# Recognizing a strand edge on a PaaI family thioesterase

An exposed β-strand offers hydrogen bonds that water already satisfies, so a partner must replace that water with well-aligned groups of its own. On this PaaI family thioesterase from Gammaproteobacteria, such a strand lies beside a largely nonpolar helical surface. The chemical problem is to fit both at once, here with a 67-residue minibinder. All structures and effects on binding below are a model's predictions, and none has been measured.

Target sequence: MTALEVQNLIRMGLPMAEDIDLRIDRLDEEGVLARVPFHAKLVRPGGTLSGPTIMALGDAAMYAVVLGRLGRVEMAVTANLNINFLARPKPVDLIAEARILRLSRRQAVCEVQLYSQGEEGELVAHVTGTYALPQ

Starting binder: DFFFWEAAYFLFFFLMDSFEDEPNLTVNFTLLDDGTYVLTATDEKVTITIEFNEDRFRIYREEHDDQ

Predicted starting complex, target first:
């Protein structure tokens, strides 16, 4: 699947991805680069939107890397997802780089690194997750 | 599937109001074998846990000791 095809599929199937304006900038054998464009309304005072937006991007990027490797997998189920919030994002686009760490017949283990655009070495959040795969 | 995780994201929004932009926050989602979802959010001061499935919803809060 192309990056645009994955983007459209995720935004159609997950209202949160549509609400945050999810973009899939790169999808290849090394992984996925996903992005949420900066919108002032997403990071306004109150701060609650920044946390959910960060998690939504991480989860969407993780699902995108699985779709890119396996194609449409209607029965894939998230068995576990863990996110550590490490730093407050800057008022710029938020970037997520997702990759598969281990792929077997029944399981995909993934990692996502999230950071503010231009600050690749300064993680905002770190995600690990496990998908249970249909046979 | 996507529909189950939409409910989890809604509950996560509820939790984040309690923790507001704090670094050192950890959030975990786990699907148990019996079909129950467990959502846990933890920072230095408090742990909030939500357990839910089709039949029930429980939320509880544990405050960490101040030293």
């Amino acid at each position: 699947m192309t990056a645009l095809e994955v983007q459209n599929l995720i935004r159609m199937g997950l209202p949160m991805a549509e609400d945050i304006d999810l973009r899939i900038d790169r999808l290849d054998e090394e992984g996925v680069l996903a992005r949420v464009p900066f919108h002032a309304k997403l990071v306004r005072p109150g701060g609650t939107l920044s946390g959910p937006t960060i998690m939504a991007l991480g989860d969407a990027a993780m699902y995108a890397v699985v779709l890119g490797r396996l194609g449409r997998v209607e029965m894939a189920v998230t068995a576990n997802l863990n996110i550590n919030f490490l730093a407050r994002p800057k008022p710029v686009d938020l970037i997520a780089e997702a990759r598969i760490l281990r792929l077997s017949r029944r399981q995909a283990v993934c990692e996502v690194q999230l950071y503010s655009q231009g600050e690749e070495g300064e993680l905002v959040a770190h995600v690990t997750g496990t998908y249970a795969l249909p046979q | 599937d996507f529909f189950f995780w939409e409910a989890a994201y809604f509950l996560f929004f509820f939790l984040m109001d309690s923790f507001e932009d704090e670094p050192n926050l950890t959030v975990n989602f786990t699907l148990l074998d019996d079909g129950t979802y467990v959502l846990t959010a933890t920072d230095e001061k408090v742990t909030i846990t939500i357990e839910f499935n089709e039949d029930r919803f429980r939320i509880y809060r544990e405050e960490h000791d101040d030293q």

The binder's first strand, N24 to L31, pairs with the target's A79 to F85. Its first helix covers the target's M16, P52 and M55, and its D21 forms a salt bridge with the target's R88. Each variant is built on, and compared with, the incumbent, the best design so far. Replacements always refer to the binder.

## 1. L25Y+V27L+N28Q

With L25Y+V27L+N28Q in place, the target is predicted to be engaged less well than by the starting design. Y25 and L27 preserve their backbone pairing, and L27 adds contact with the target's M55. Q28, however, loses the hydrogen bonds that N28 makes to the target's N80 and N82. Glutamine's extra methylene may misplace the amide, although the three strand replacements cannot be judged separately.

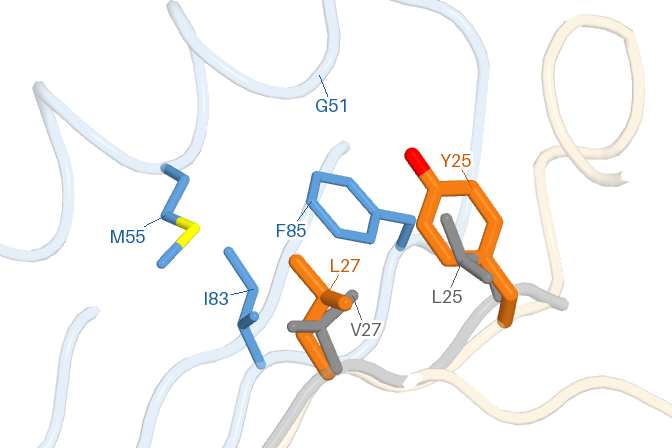
V27L and L25Y beside the target's M55, I83 and F85, with old side chains gray, new ones orange and target residues blue. Dashes in these pictures mark polar contacts in a single prediction; the description keeps to bonds found in a majority of the models.

## 2. F2Y+N28L+F29S

Under F2Y+N28L+F29S, computed affinity falls steeply. The model finds no reliable placement for the binder, so the new contacts are unknown. Leucine cannot reproduce N28's side-chain hydrogen bonds, and serine lacks the ring that F29 rests against the target's M55. These strand losses are plausible causes, though a contribution from F2Y in the N-terminal loop is not excluded.

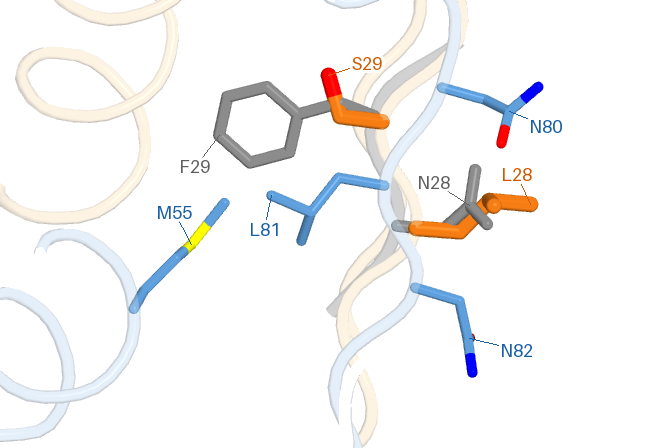
F29S and N28L with the target's M55, N80, L81 and N82.

## 3. Y9F+F13L+E22A

The Y9F+F13L+E22A variant shows essentially unchanged predicted binding. In the helix, F9 lacks the hydroxyl that bonds to the target's D59 and shifts toward its P52, while L13 gives up contact with the target's M16 and P52. Loop position 22 remains peripheral. New contacts from the binder's F4 and W5 may compensate. The starting design remains the incumbent.

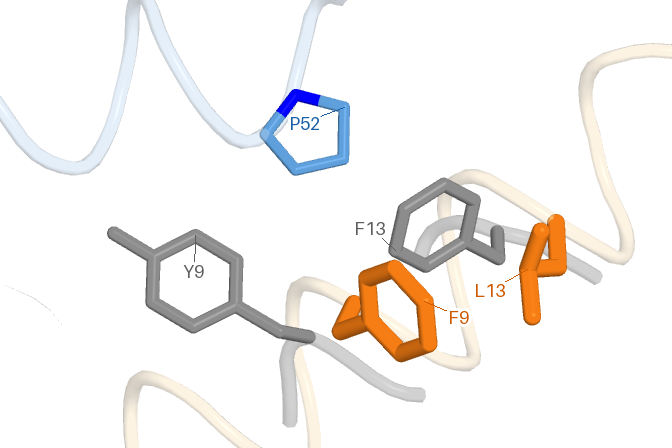
Y9F and F13L near the target's P52, with the old binder laid onto the new pose.

## 4. F2Y+F13Y+N24H

With F2Y+F13Y+N24H in place, the modelled engagement matches the incumbent's. Y2 reaches beyond the target's G13 to L14 and Y63, hydrogen-bonding to the latter. Y13 keeps only the target's P52, H24 loses the backbone bond to its F85, and the binder's N28 releases its N82. Gains and losses may cancel, and nothing is retained.

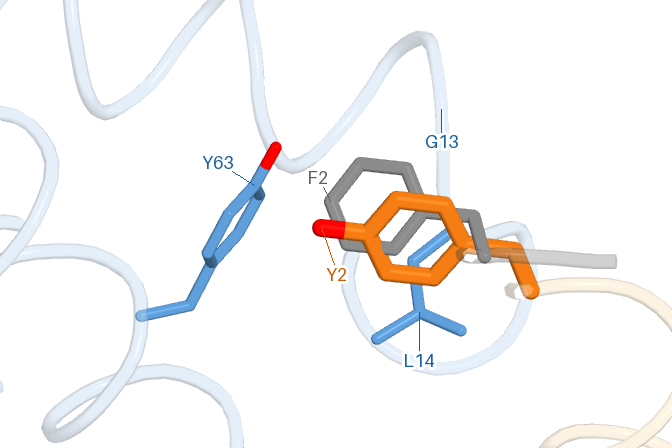
F2Y with the target's G13, L14 and Y63.

## 5. E22L

Under E22L, predicted affinity goes up. The glutamate in this loop only grazes the target's F85, whereas leucine settles against both F85 and G51. A carboxylate is costly to dehydrate beside an aromatic ring, and leucine probably gains by covering that surface instead. This single replacement gives the new incumbent.

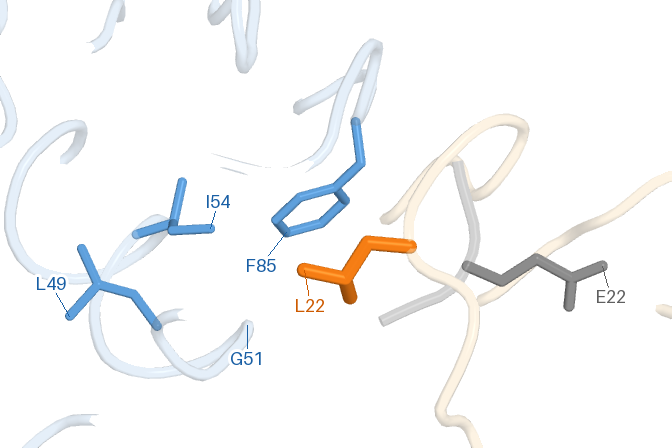
E22L amid the target's L49, G51, I54 and F85.

## 6. V27F

The V27F variant is computed to bind about as well as the incumbent. Like valine in this background, phenylalanine touches the target's M55 and I83 and maintains the backbone bond to I83. The strand position apparently accommodates a larger hydrophobe without rewarding it, so V27 stays.

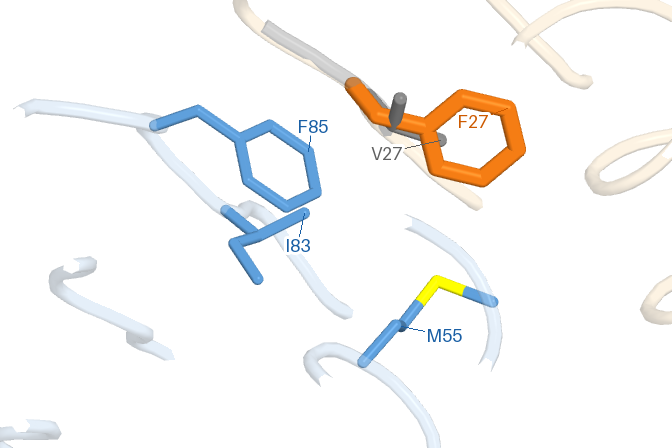
V27F against the target's M55, I83 and F85.

## 7. L22V+L25A

With L22V+L25A in place, the target is expected to be engaged less well. V22 still reaches the target's G51 and F85. A25 preserves the backbone bond to F85 but loses side-chain contact with it. Shortening both leucines probably leaves the ring less covered, though the cost cannot be divided between them.

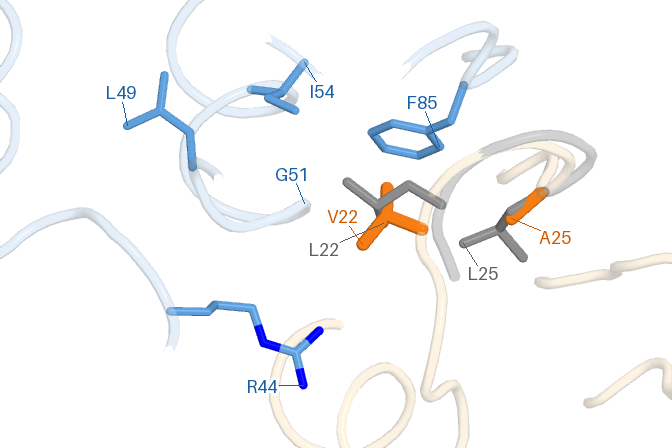
L22V and L25A near the target's L49, G51, I54 and F85.

## 8. F13Y

Under F13Y, modelled affinity holds steady. Phenylalanine leans on the target's P52, while tyrosine makes no lasting contact. An aromatic contact from this helix position therefore seems dispensable, and the incumbent stands.

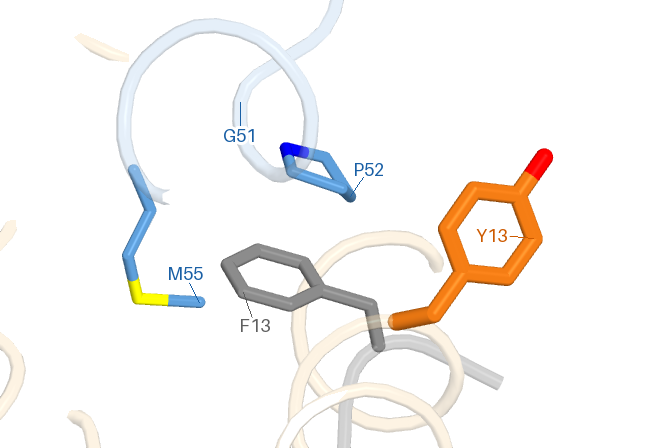
F13Y near the target's G51, P52 and M55.

## 9. D17S+L25V

The D17S+L25V variant shows no appreciable change in predicted binding and is set aside. Serine gives up only a marginal approach from the helix to the target's R44. V25 retains both backbone and side-chain contact with the target's F85, which the binder's V27 now also touches. Valine thus appears large enough to cover the ring from position 25.

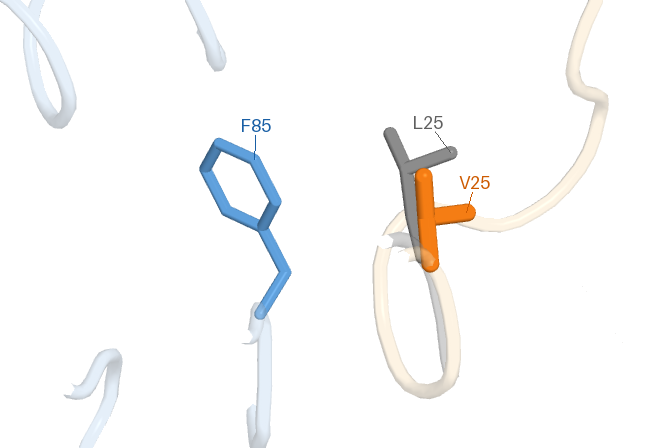
L25V beside the target's F85.

## 10. F10Y+F13K

With F10Y+F13K in place, the target is predicted to be engaged better than by the incumbent. Helix position 10 makes no consistent contact with either side chain. K13 touches the target's P52 as phenylalanine does, presumably through its methylenes, and the binder's Y9 shifts from the target's M55 to P52. These contacts do not clearly explain the gain. Both replacements are carried forward.

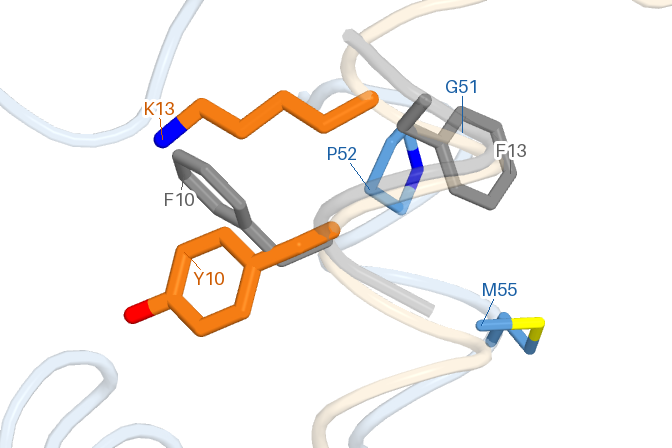
F13K and F10Y with the target's G51, P52 and M55.

## 11. D1S+F2L+D55E

Under D1S+F2L+D55E, computed affinity stays level. L2 meets the same target residues as phenylalanine, G13, L14 and Y63, suggesting that an aliphatic group can serve here. Position 1 only skims the surface, and the binder's loop position 55 makes no lasting contact either way. The incumbent is kept.

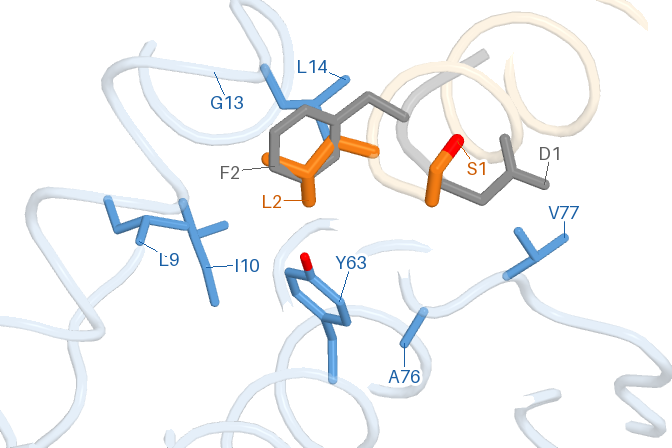
F2L and D1S near the target's I10, G13, L14, Y63 and A76.

## 12. P23V+N24G

The P23V+N24G variant shows improved binding in the prediction. V23 keeps proline's contact with the target's A87 but not with R88, and G24 preserves the backbone bond to its F85. In the helix, the binder's M16 gains the target's G51, M55 and F85, while F12 withdraws from G51, P52 and F85. A more flexible entry to the strand may permit this repacking. The pair joins the incumbent.

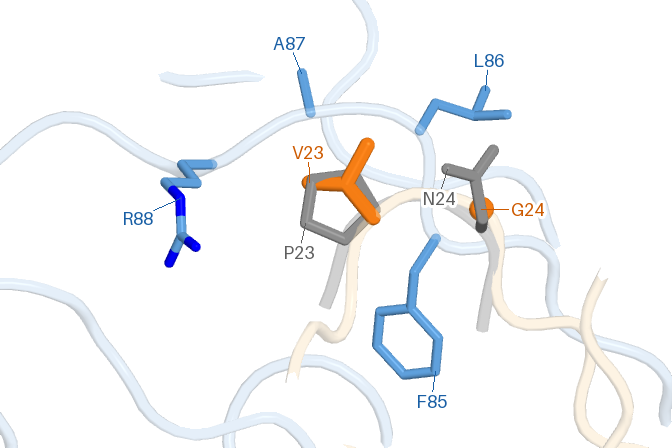
P23V and N24G beside the target's F85, L86, A87 and R88.

## 13. F4K+N28H+F29N

With F4K+N28H+F29N in place, modelled engagement is poorer than the incumbent's. K4 loses contact with the target's T78. N29 keeps its backbone pairing with the target's L81 but no longer covers T78 and L81. H28 bonds to the target's N82 and the backbone of L81, while the bonds from binder positions 28, 29 and 30 to its N80 disappear. Lost nonpolar cover and a thinner polar network may both contribute.

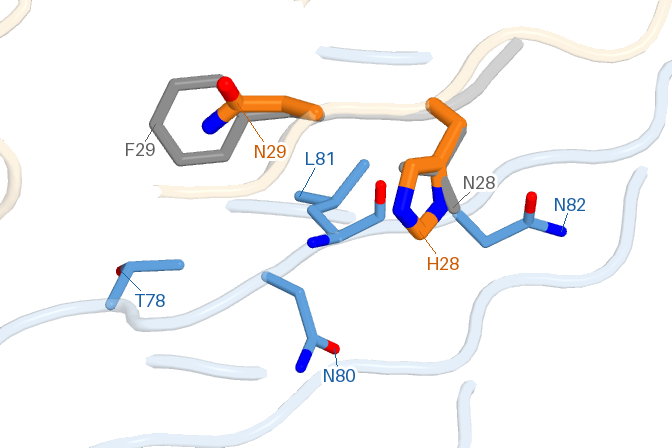
F29N and N28H with the target's T78, N80, L81 and N82.

## 14. D1S+F2L+A7R

Under D1S+F2L+A7R, predicted affinity rises, making this the incumbent. Phenylalanine at position 2 now touches only the target's Y63, whereas leucine also reaches I10 and G13. S1 brushes the target's A76, and helix position 7 has no lasting partner before or after. Leucine's fit may help, but D1S+F2L is also present in the neutral variant 11, so the changed background or an indirect effect of R7 could matter.

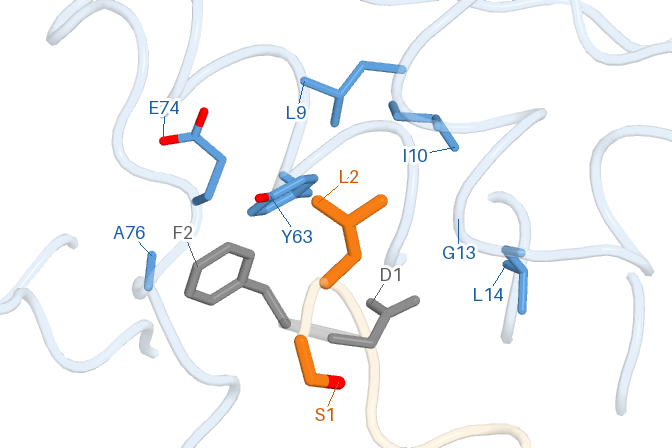
F2L and D1S near the target's I10, G13, Y63 and A76.

## 15. F3L

The F3L variant is expected to bind much as the incumbent does. Neither side chain at this loop position makes sustained contact with the target, which probably explains the indifference. F3 stays.

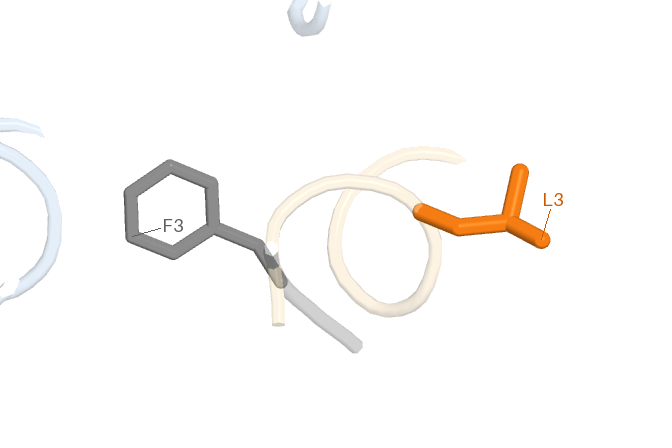
F3L, with the old binder laid onto the new pose and no target residue close enough to draw.

## 16. L22F+T26L

With L22F+T26L in place, the target is engaged less well in the model. F22 keeps the target's G51 and F85 and adds I54. On the strand, L26 cannot replace threonine's hydrogen bond to the target's N84, and the binder's N28 loses its bond to N80. The polar losses may outweigh the added contact, though the larger ring could itself fit poorly.

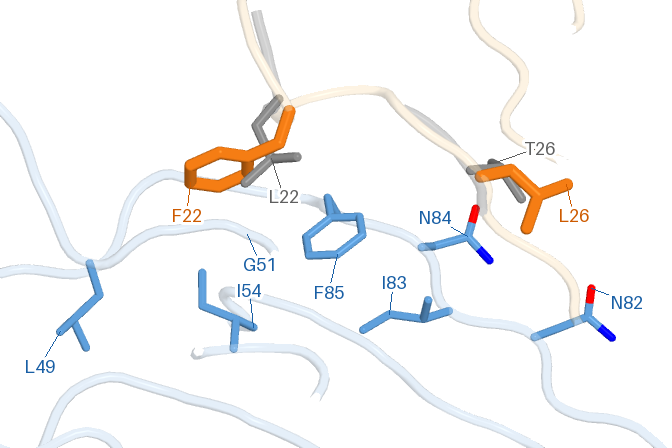
L22F and T26L with the target's G51, I54, N82, N84 and F85.

## 17. F4D

Under F4D, computed affinity is about the same. Aspartate abandons the loop's contact with the target's T78, and the binder's W5 loses the target's L14. Both contacts seem expendable, which suggests that the decline in variant 13 arises mainly on the strand. The incumbent stands.

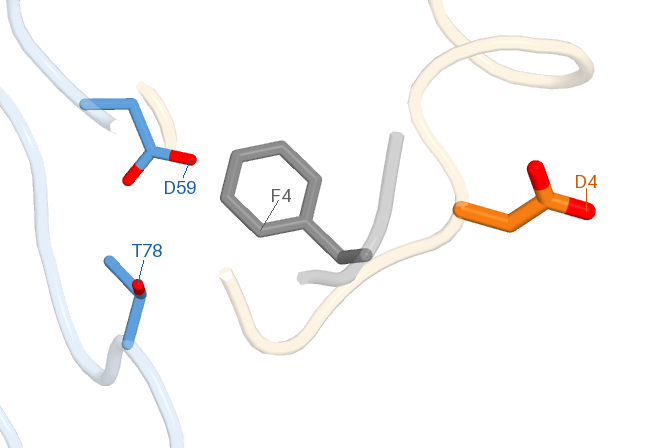
F4D near the target's D59 and T78.

## The resulting design

The best design is variant 14, carrying D1S+F2L+A7R+F10Y+F13K+E22L+P23V+N24G. It is predicted to bind far better than the starting design, with a confidently modelled interface.

Final binder: SLFFWERAYYLFKFLMDSFEDLVGLTVNFTLLDDGTYVLTATDEKVTITIEFNEDRFRIYREEHDDQ

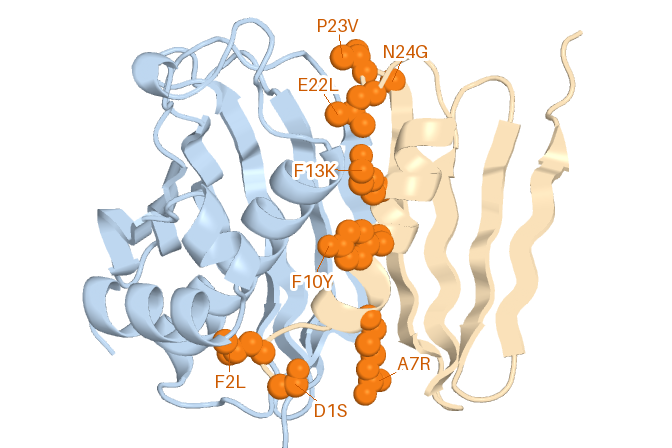
The final complex, with the target pale blue, the binder pale orange and side chains that differ from the start as orange spheres.

## What the target asks of a binder

The predictions favor a strand whose backbone pairs with the target's A79, L81, I83 and F85, and whose side chains alternate in character. Compact polar residues at binder positions 26, 28 and 30 meet the target's N80, N82 and N84. Hydrophobic residues suit positions 25, 27 and 29, with valine apparently sufficient at the first two and phenylalanine retained at the last.

Around the target's G51 and F85, the predictions favor leucine over glutamate at binder position 22, the only gain traced to a single replacement. V23 with G24 is favored as a pair, and D21 keeps its salt bridge to the target's R88. The binder's W5, Y9, F12 and M16 cover the target's helical surface, with W5 bonding to its D59, while the binder's L2 fits beside the target's I10, G13 and Y63. Binder positions 3, 4 and 13 appear not to need aromatic rings.

The changes to avoid are replacing the binder's T26 or N28, making F29 small and polar, and shortening L22 and L25 together. Each occurs only in variants with weaker predicted binding, though always among several replacements, so the individual costs remain uncertain.